# A nanobody against a Cellulomonas DUF4254 protein

A largely helical surface that mixes aromatic and aliphatic side chains with acids and hydroxyls poses a chemical problem: a binder must cover the greasy parts without stranding polar groups away from water. The site studied here, on a DUF4254 domain-containing protein from Cellulomonas, was such a surface. All structures and binding effects below were computed, and none was measured.

Target sequence: MPILWCAHTDADQRGLLEALADWVSWLKDRYRLDHRVVPECWAQHSELVEELSALHLAWQVAYASTSPADAALTWHERFAMARIRFGDWVARTGCRPDAHRPPL

Starting nanobody (VHH): EVQLVESGGGLVQPGGSLRLSCAASGRITRISEMGWFRQAPGQEREFVALILSGYDVTDYSDSAKGRFTISRDNAKNTVYLQMNSLKPEDTGVYFCAAKTHSDEGYAYWGQGTQVTVSS

Predicted complex (target, then binder):
């Protein structure tokens, strides 16, 4: 369970997941992330949800209209590291591009 | 495809308070940031406050800090601007604006609501 999620109702969590899913869809398309980095079943893997949620919050802060002009550089540096972790986590799941494999 | 409707403007005496509302509709899950701007006659539109979508991270202009508070009611998809200790220089048209993750700036704007601070 991600720390961000533990204090929220089921309805609040569902709303947060919907907003996150919309951003993740944009992110995948914008940076051409394939299923080995962000699989279609990402929302069913708590590790991916937690990391993507953290990236999303950091992205919003870095790209907020009042943020310093170079804040995005730091975010992209962290994103590059996160893509490596995603690849490792996804490889351990055994999920296929079109089929979720439940965790052990 | 995002629509914004402001309300709550009006005439108020110096030192008074107003609460502006901005109701968002349409494809609101795409919104990453909402903000309030104001424009006095003959002046350029200026930033007042912002709030990040899905998180309670806020920021304010220097003139708004300590007097104005931006907040959100997620159940109503509505952002508020509580304006306290109003001054005549706060007079102007207040606009709600929204930015999606795909936009480099604020792409969606409300019609504006007039705030007049005068005795």
């Amino acid at each position: 369970m991600p720390i961000l999620w533990c204090a929220h109702t089921d309805a609040d969590q569902r709303g947060l997941l919907e907003a996150l899913a919309d951003w993740v869809s944009w992110l995948k398309d914008r940076y051409r992330l394939d299923h080995r980095v962000v699989p279609e079943c990402w929302a069913q893997h708590s590790e991916l949800v937690e990391e993507l949620s953290a990236l999303h919050l950091a992205w919003q802060v870095a790209y907020a209209s009042t943020s310093p002009a170079d804040a995005a550089l730091t975010w992209h540096e962290r994103f590059a590291m996160a893509r490596i972790r995603f690849g490792d986590w996804v490889a351990r799941t055994g999920c296929r591009p079109d089929a979720h494999r439940p965790p052990l | 495809e995002v629509q914004l409707v402001e309300s709550g403007g009006g005439l108020v005496q110096p030192g008074g308070s107003l609460r502006l509302s901005c109701a968002a509709s349409g494809r609101i899950t795409r919104i990453s940031e909402m903000g309030w701007f104001r424009q006095a006659p003959g002046q350029e539109r200026e930033f007042v406050a912002l709030i990040l979508s899905g998180y309670d991270v806020t920021d304010y202009s220097d003139s708004a800090k300590g007097r104005f508070t931006i907040s959100r009611d997620n159940a109503k998809n509505t952002v508020y601007l509580q304006m306290n200790s109003l001054k005549p220089e706060d007079t102007g048209v207040y606009f709600c604006a929204a930015k999606t993750h795909s936009d480099e700036g604020y792409a969606y704007w409300g019609q504006g609501t007039q705030v007049t601070v005068s005795s």

Residues are numbered sequentially along each chain, not by an antibody scheme. Each step made paired edits to the current lead, the best nanobody so far, beginning with the starting design.

## CDR2 and CDR3 against the helices

Step 1 made Gly54Val and Ser102Tyr, and predicted recognition of the target improved over the starting design. In CDR2, Gly54 had made no steady contact, whereas valine grazed the target's Leu16 and Ala19. In CDR3, Ser102 had only brushed the target's Trp26, and tyrosine packed against it. The binder's Thr29 also gained packing on the target's Asp22. Both larger side chains plausibly covered more nonpolar surface, and this variant became the current lead.

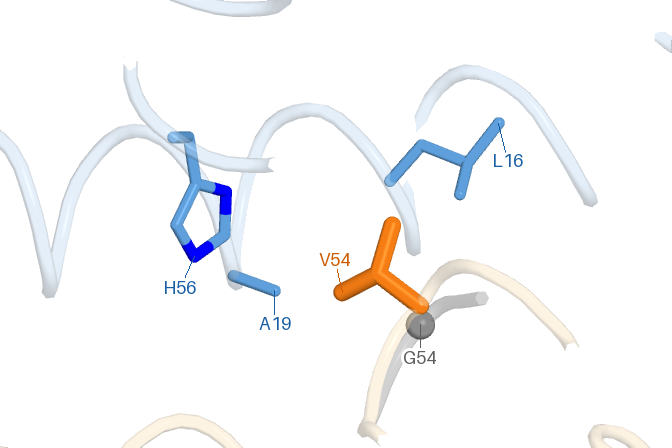
Gly54Val near the target's Leu16, Ala19 and His56, with old side chains gray, new ones orange and target residues blue. Here and below, any dashes link polar atoms that lie close in one sampled model; the discussion ignores those that don't recur across predictions.

With Glu33Leu and His101Phe in step 2, predicted binding came out far weaker than for the current lead. Glu33 in CDR1 had hydrogen-bonded to the target's Ser65. His101 in CDR3 had packed against the target's Asp22, Trp23, Trp26 and Trp59, hydrogen-bonding to Asp22 and, through backbone, to Trp26. Neither replacement side chain could hydrogen-bond, which may explain why no reliable pose emerged.

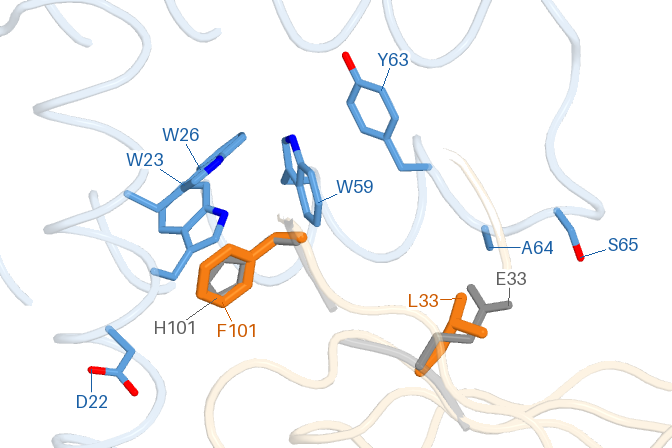
His101Phe and Glu33Leu with the target's Asp22, Trp23, Trp26, Trp59 and Ser65.

In step 3, Leu52Asn and Val57Leu, both in CDR2, greatly hindered predicted binding. Leu52 had packed on the target's Gln60 and Val61; asparagine kept Gln60 and hydrogen-bonded to it, but lost Val61. The binder's new Leu57 packed on Val61, which valine had only skimmed. These added contacts apparently did not make up for losing leucine at 52.

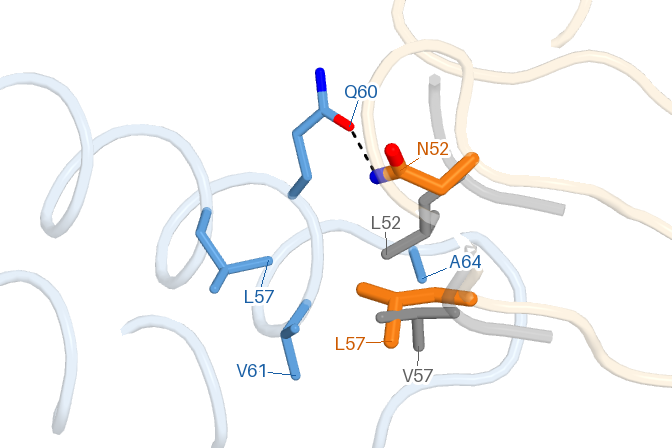
Leu52Asn and Val57Leu with the target's Leu57, Gln60, Val61 and Ala64.

## Around the target's Gln60 and Thr66

Step 4 tried Ser32Thr and Leu50Arg, and the prediction, in short, was far worse. Ser32 in CDR1 had rested on the target's Gln60, and Leu50 in CDR2 on its Thr66. The variant could not be placed with confidence. A long, charged arginine may have suited a packing position poorly, though threonine's extra methyl could also have contributed.

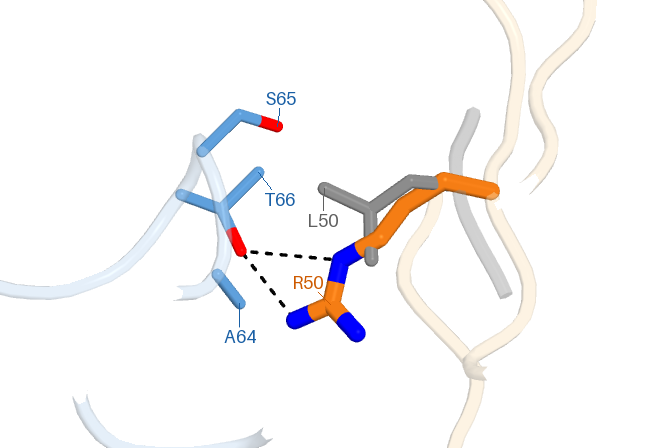
Leu50Arg beside the target's Ala64, Ser65 and Thr66.

In the Ser53Gly and Glu104Pro variant of step 5, modelled recognition was better than in the current lead. The binder's Ser53, in CDR2, had scarcely reached the target's Gln60, whereas glycine made a backbone hydrogen bond to it. Position 104 in CDR3 had no steady contact before or after, and the binder's Thr29 lost packing on the target's Ala19. Glycine may have let its loop settle closer, or proline may have stiffened CDR3. Both edits were carried forward.

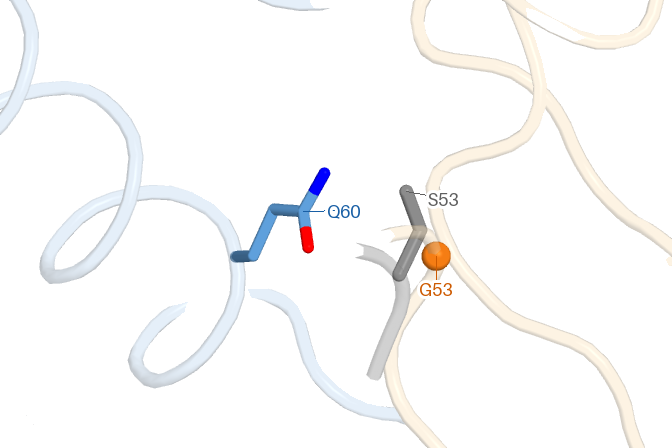
Ser53Gly beside the target's Gln60.

With Ser32Tyr and Tyr102Phe in step 6, computed binding came out much weaker, with no dependable pose. Ser32 had packed against the target's Gln60, where a large ring may not have fitted. Phenylalanine retained the kind of ring that Tyr102 had laid on the target's Trp26, but lacked its hydroxyl.

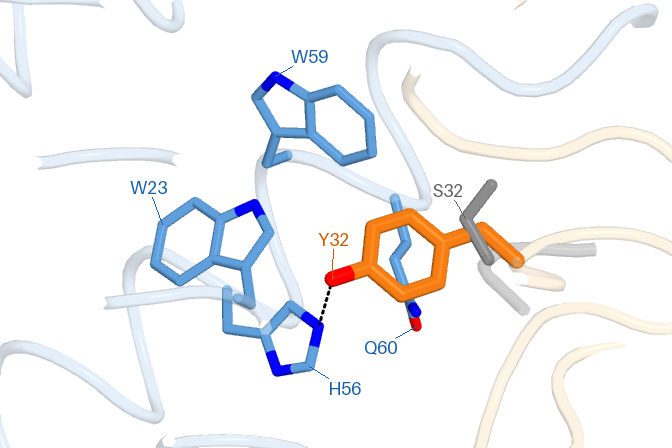
Ser32Tyr among the target's Trp23, His56, Trp59 and Gln60.

## CDR1 and the target's polar side chains

Thr29Leu and Ile31Arg, the CDR1 edits of step 7, were predicted to hinder binding severely. Thr29 had packed on the target's Glu18 and Asp22 and hydrogen-bonded to Asp22, while Ile31 had just grazed its Gln60. The variant's placement was uncertain. Leucine offered no hydroxyl to the acidic patch, and arginine may have disturbed the loop itself.

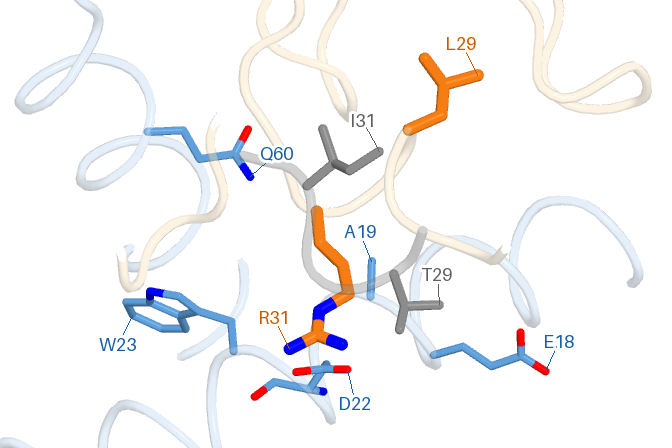
Thr29Leu and Ile31Arg laid onto the earlier design's pose, near the target's Glu18, Asp22, Trp23 and Gln60.

For Asp59Ile and Tyr102Phe in step 8, the computed verdict was far worse. The binder's Asp59, in CDR2, had packed on and hydrogen-bonded to the target's Thr66, a bond that isoleucine's side chain could not make. No credible pose was found. Since Tyr102Phe, at the contact with the target's Trp26, was shared with step 6, it could have contributed to both losses.

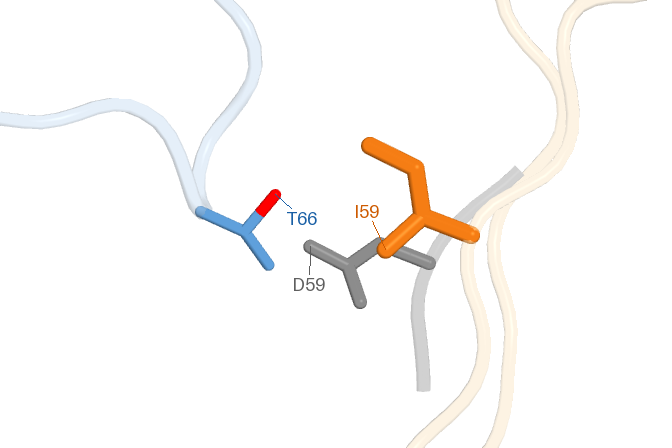
Asp59Ile beside the target's Thr66.

In step 9, the Thr29Ser and Arg30Ser variant showed improved predicted recognition. Ser29 kept threonine's contacts with the target's Glu18 and Asp22. Arg30 had hardly met Asp22, whereas Ser30 made a backbone hydrogen bond to it. Asp22 also gained a salt bridge from the binder's Arg27 and a hydrogen bond from its Tyr102. Smaller side chains may have let more partners gather around this carboxylate. This variant became the current lead.

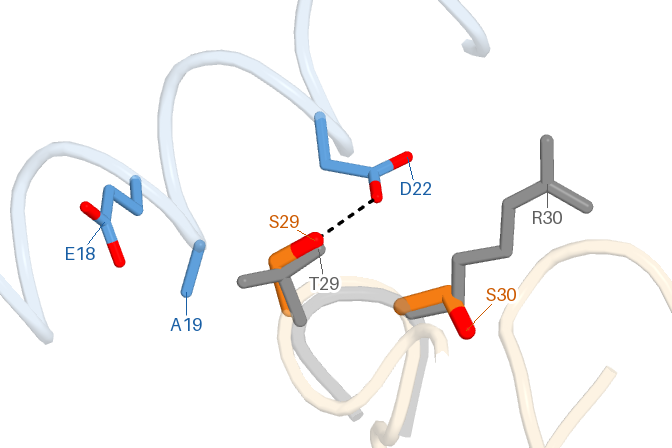
Thr29Ser and Arg30Ser with the target's Glu18, Ala19 and Asp22.

## The Asp22–Trp26 patch and the Val61 flank

With Leu52Met and His101Val in step 10, binding was predicted to be far weaker, and the pose was unresolved. Methionine was nonpolar but longer and more flexible than the leucine that had packed on the target's Gln60 and Val61. Valine had neither histidine's ring for the target's tryptophans nor its nitrogens for Asp22.

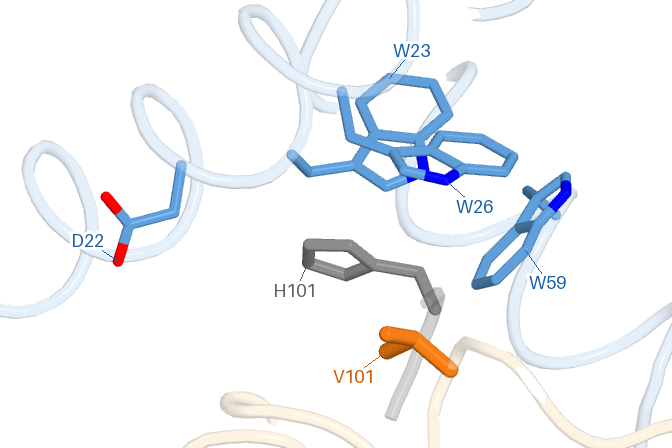
His101Val with the target's Asp22, Trp23, Trp26 and Trp59.

In step 11, Ser30Asp and Leu52Asp badly hindered modelled binding, leaving no trustworthy pose. Ser30 had made a backbone hydrogen bond to the target's Asp22, which aspartate would probably repel. At 52, a carboxylate replaced the hydrocarbon covering the target's Gln60 and Val61, where burying a charge would likely be costly.

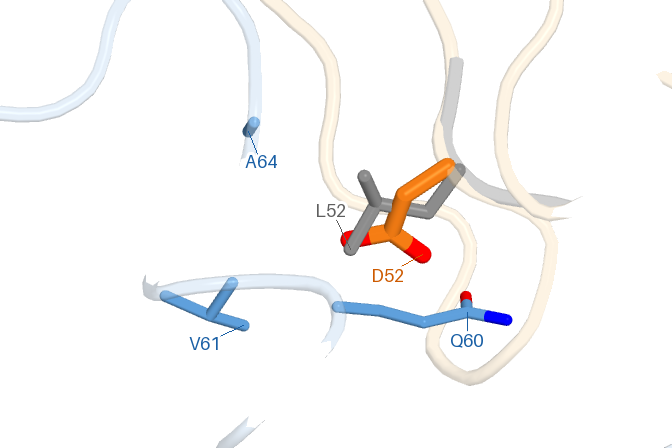
Leu52Asp laid onto the earlier design's pose, near the target's Gln60, Val61 and Ala64.

Step 12 combined Asp59Glu and Tyr102Leu, and the forecast was much worse. Glutamate still packed on the target's Thr66 but lost aspartate's hydrogen bond, perhaps through being too long. Leucine only brushed the target's Trp26 and lost tyrosine's bond to Asp22. Hydrogen bonds from the binder's Ser30 to Asp22, Lys99 to Ser65 and His101 to Trp26 also disappeared, suggesting a wider loosening.

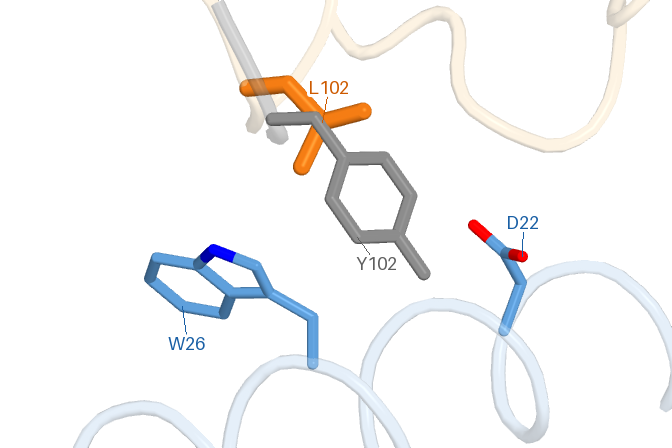
Tyr102Leu with the target's Asp22 and Trp26.

In the Ser29Thr and Tyr102Ser variant of step 13, predicted recognition was poorer than in the current lead. Thr29 kept serine's contacts with the target's Glu18 and Asp22, but Ser102 lost the bond to Asp22 and barely reached Trp26. The binder's Lys99 lost its bond to the target's Ser65, and His101 lost its Asp22 packing and its backbone bond to Trp26. Removing tyrosine seemed the likelier cause.

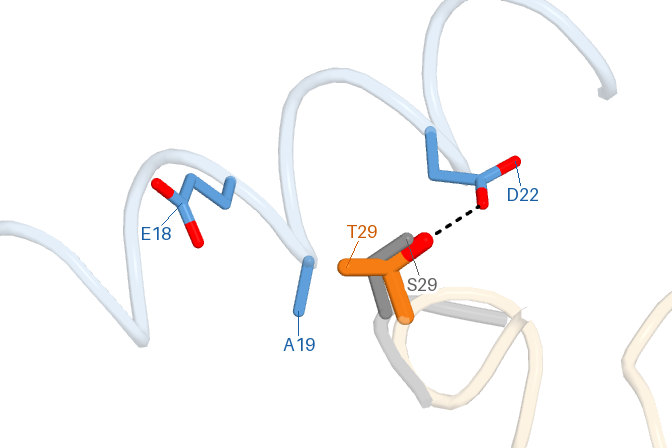
Ser29Thr with the target's Glu18, Ala19 and Asp22.

## CDR2 and its neighbours across the site

With Glu33Gly and Leu52Phe in step 14, binding was expected to be far weaker, and no convincing pose appeared. Glycine removed the carboxylate that had bonded to the target's Ser65, including its backbone. Phenylalanine stayed nonpolar, but its flat ring may have fitted the target's Gln60 and Val61 less well than leucine.

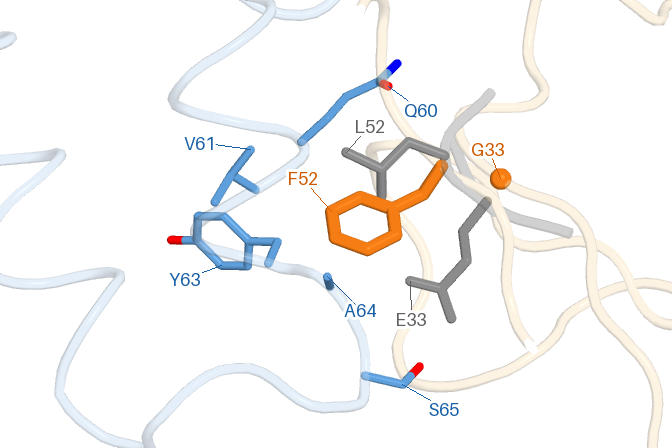
Leu52Phe and Glu33Gly laid onto the earlier design's pose, near the target's Gln60, Val61 and Ser65.

In step 15, Leu52Ser and Tyr55Phe hindered computed binding heavily, and the pose was again in doubt. Serine was probably too small and polar to cover the target's Val61 as leucine had. Tyr55 in CDR2 had packed on the target's Ile3, Leu16, His56, Leu57 and Gln60 and hydrogen-bonded to His56; phenylalanine kept the ring without the hydroxyl.

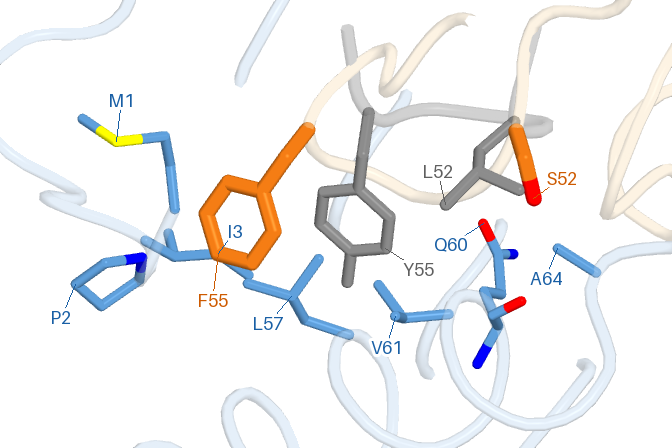
Tyr55Phe and Leu52Ser laid onto the earlier design's pose, near the target's Ile3, Leu57, Gln60 and Val61.

Step 16 brought Val54Tyr and His101Arg, and the predicted result was far worse. Tyrosine kept valine's packing on the target's Ala19 but lost Leu16. Arginine formed a salt bridge with the target's Asp22 and packed on Trp26 and Trp59, but lost histidine's contact with Trp23. Meanwhile the binder's Arg27 and Ser29 lost their hold on Asp22, so the new salt bridge appeared to displace existing partners.

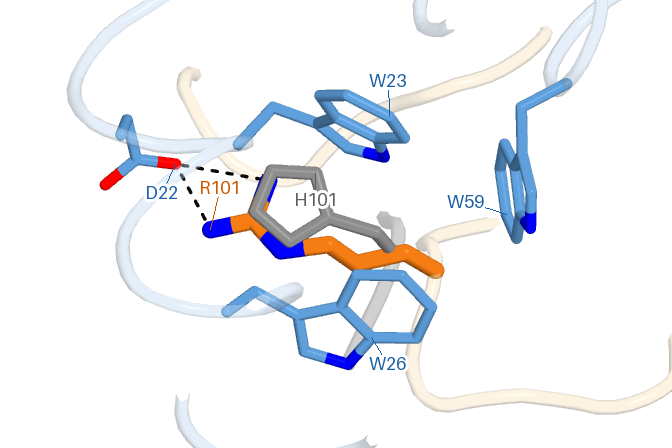
His101Arg with the target's Asp22, Trp23, Trp26 and Trp59.

In step 17, the Ser30Arg and Tyr55Thr variant had poorer predicted recognition than the current lead. Arg30 exchanged serine's backbone bond for a salt bridge to the target's Asp22, while the binder's Arg27 lost its own and Ser29 lost packing there. Of tyrosine's broad contacts, Thr55 retained only the target's Leu57. The binder's Val54 left the target's Leu16 for His56 and a backbone bond to Gln60, apparently too little compensation.

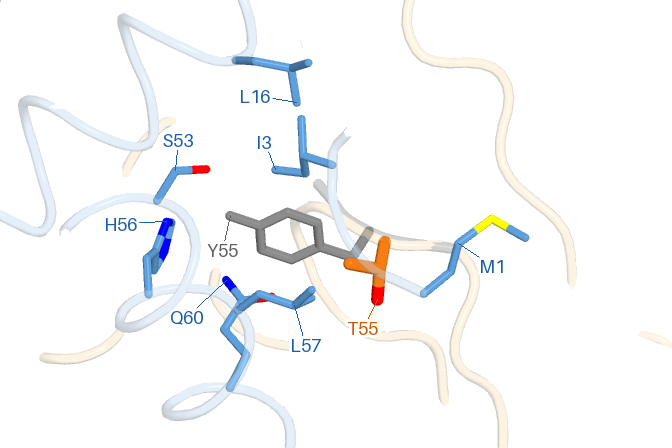
Tyr55Thr with the target's Ile3, Leu16, His56, Leu57 and Gln60.

## What the target wants from a binder

The best design came from step 9 and carried Thr29Ser, Arg30Ser, Ser53Gly, Gly54Val, Ser102Tyr and Glu104Pro. Its predicted binding was far better than that of the starting nanobody, with a confidently modelled interface.

Final sequence: EVQLVESGGGLVQPGGSLRLSCAASGRISSISEMGWFRQAPGQEREFVALILGVYDVTDYSDSAKGRFTISRDNAKNTVYLQMNSLKPEDTGVYFCAAKTHYDPGYAYWGQGTQVTVSS

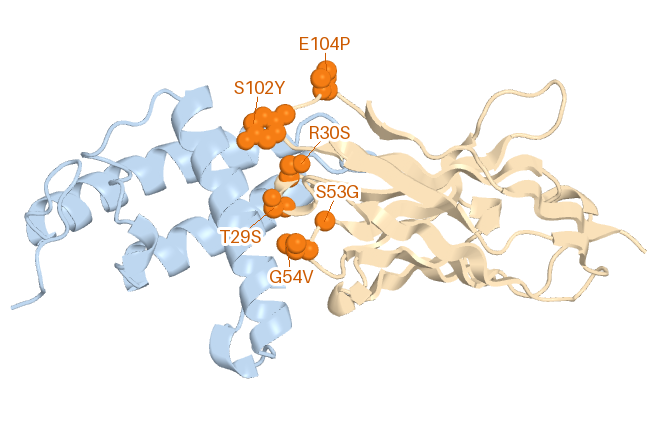
The whole final complex, with the target pale blue, the binder pale orange and side chains that differ from the start as orange spheres.

Because edits came in pairs, each positional preference remained an inference. Around the target's Asp22 and tryptophans, the predictions favored rings that could also hydrogen-bond, the binder's His101 and Tyr102, supported by Arg27 and small serines at 29 and 30. Across the target's Leu16 and its His56–Val61 stretch, they favored leucine at binder position 52, glycine at 53, compact valine at 54 and tyrosine at 55, with a small serine at 32. At the target's Tyr63–Thr66 end, they favored polar partners in Glu33, Asp59 and Lys99, with nonpolar packing from Leu50 and framework Phe47.

The predictions argued against stripping hydrogen-bonding groups from these positions, enlarging Ser32, replacing Leu52 even with another nonpolar residue, or adding an acid near the target's Asp22. They also disfavored extra arginines there, whose salt bridges came with the loss of existing contacts.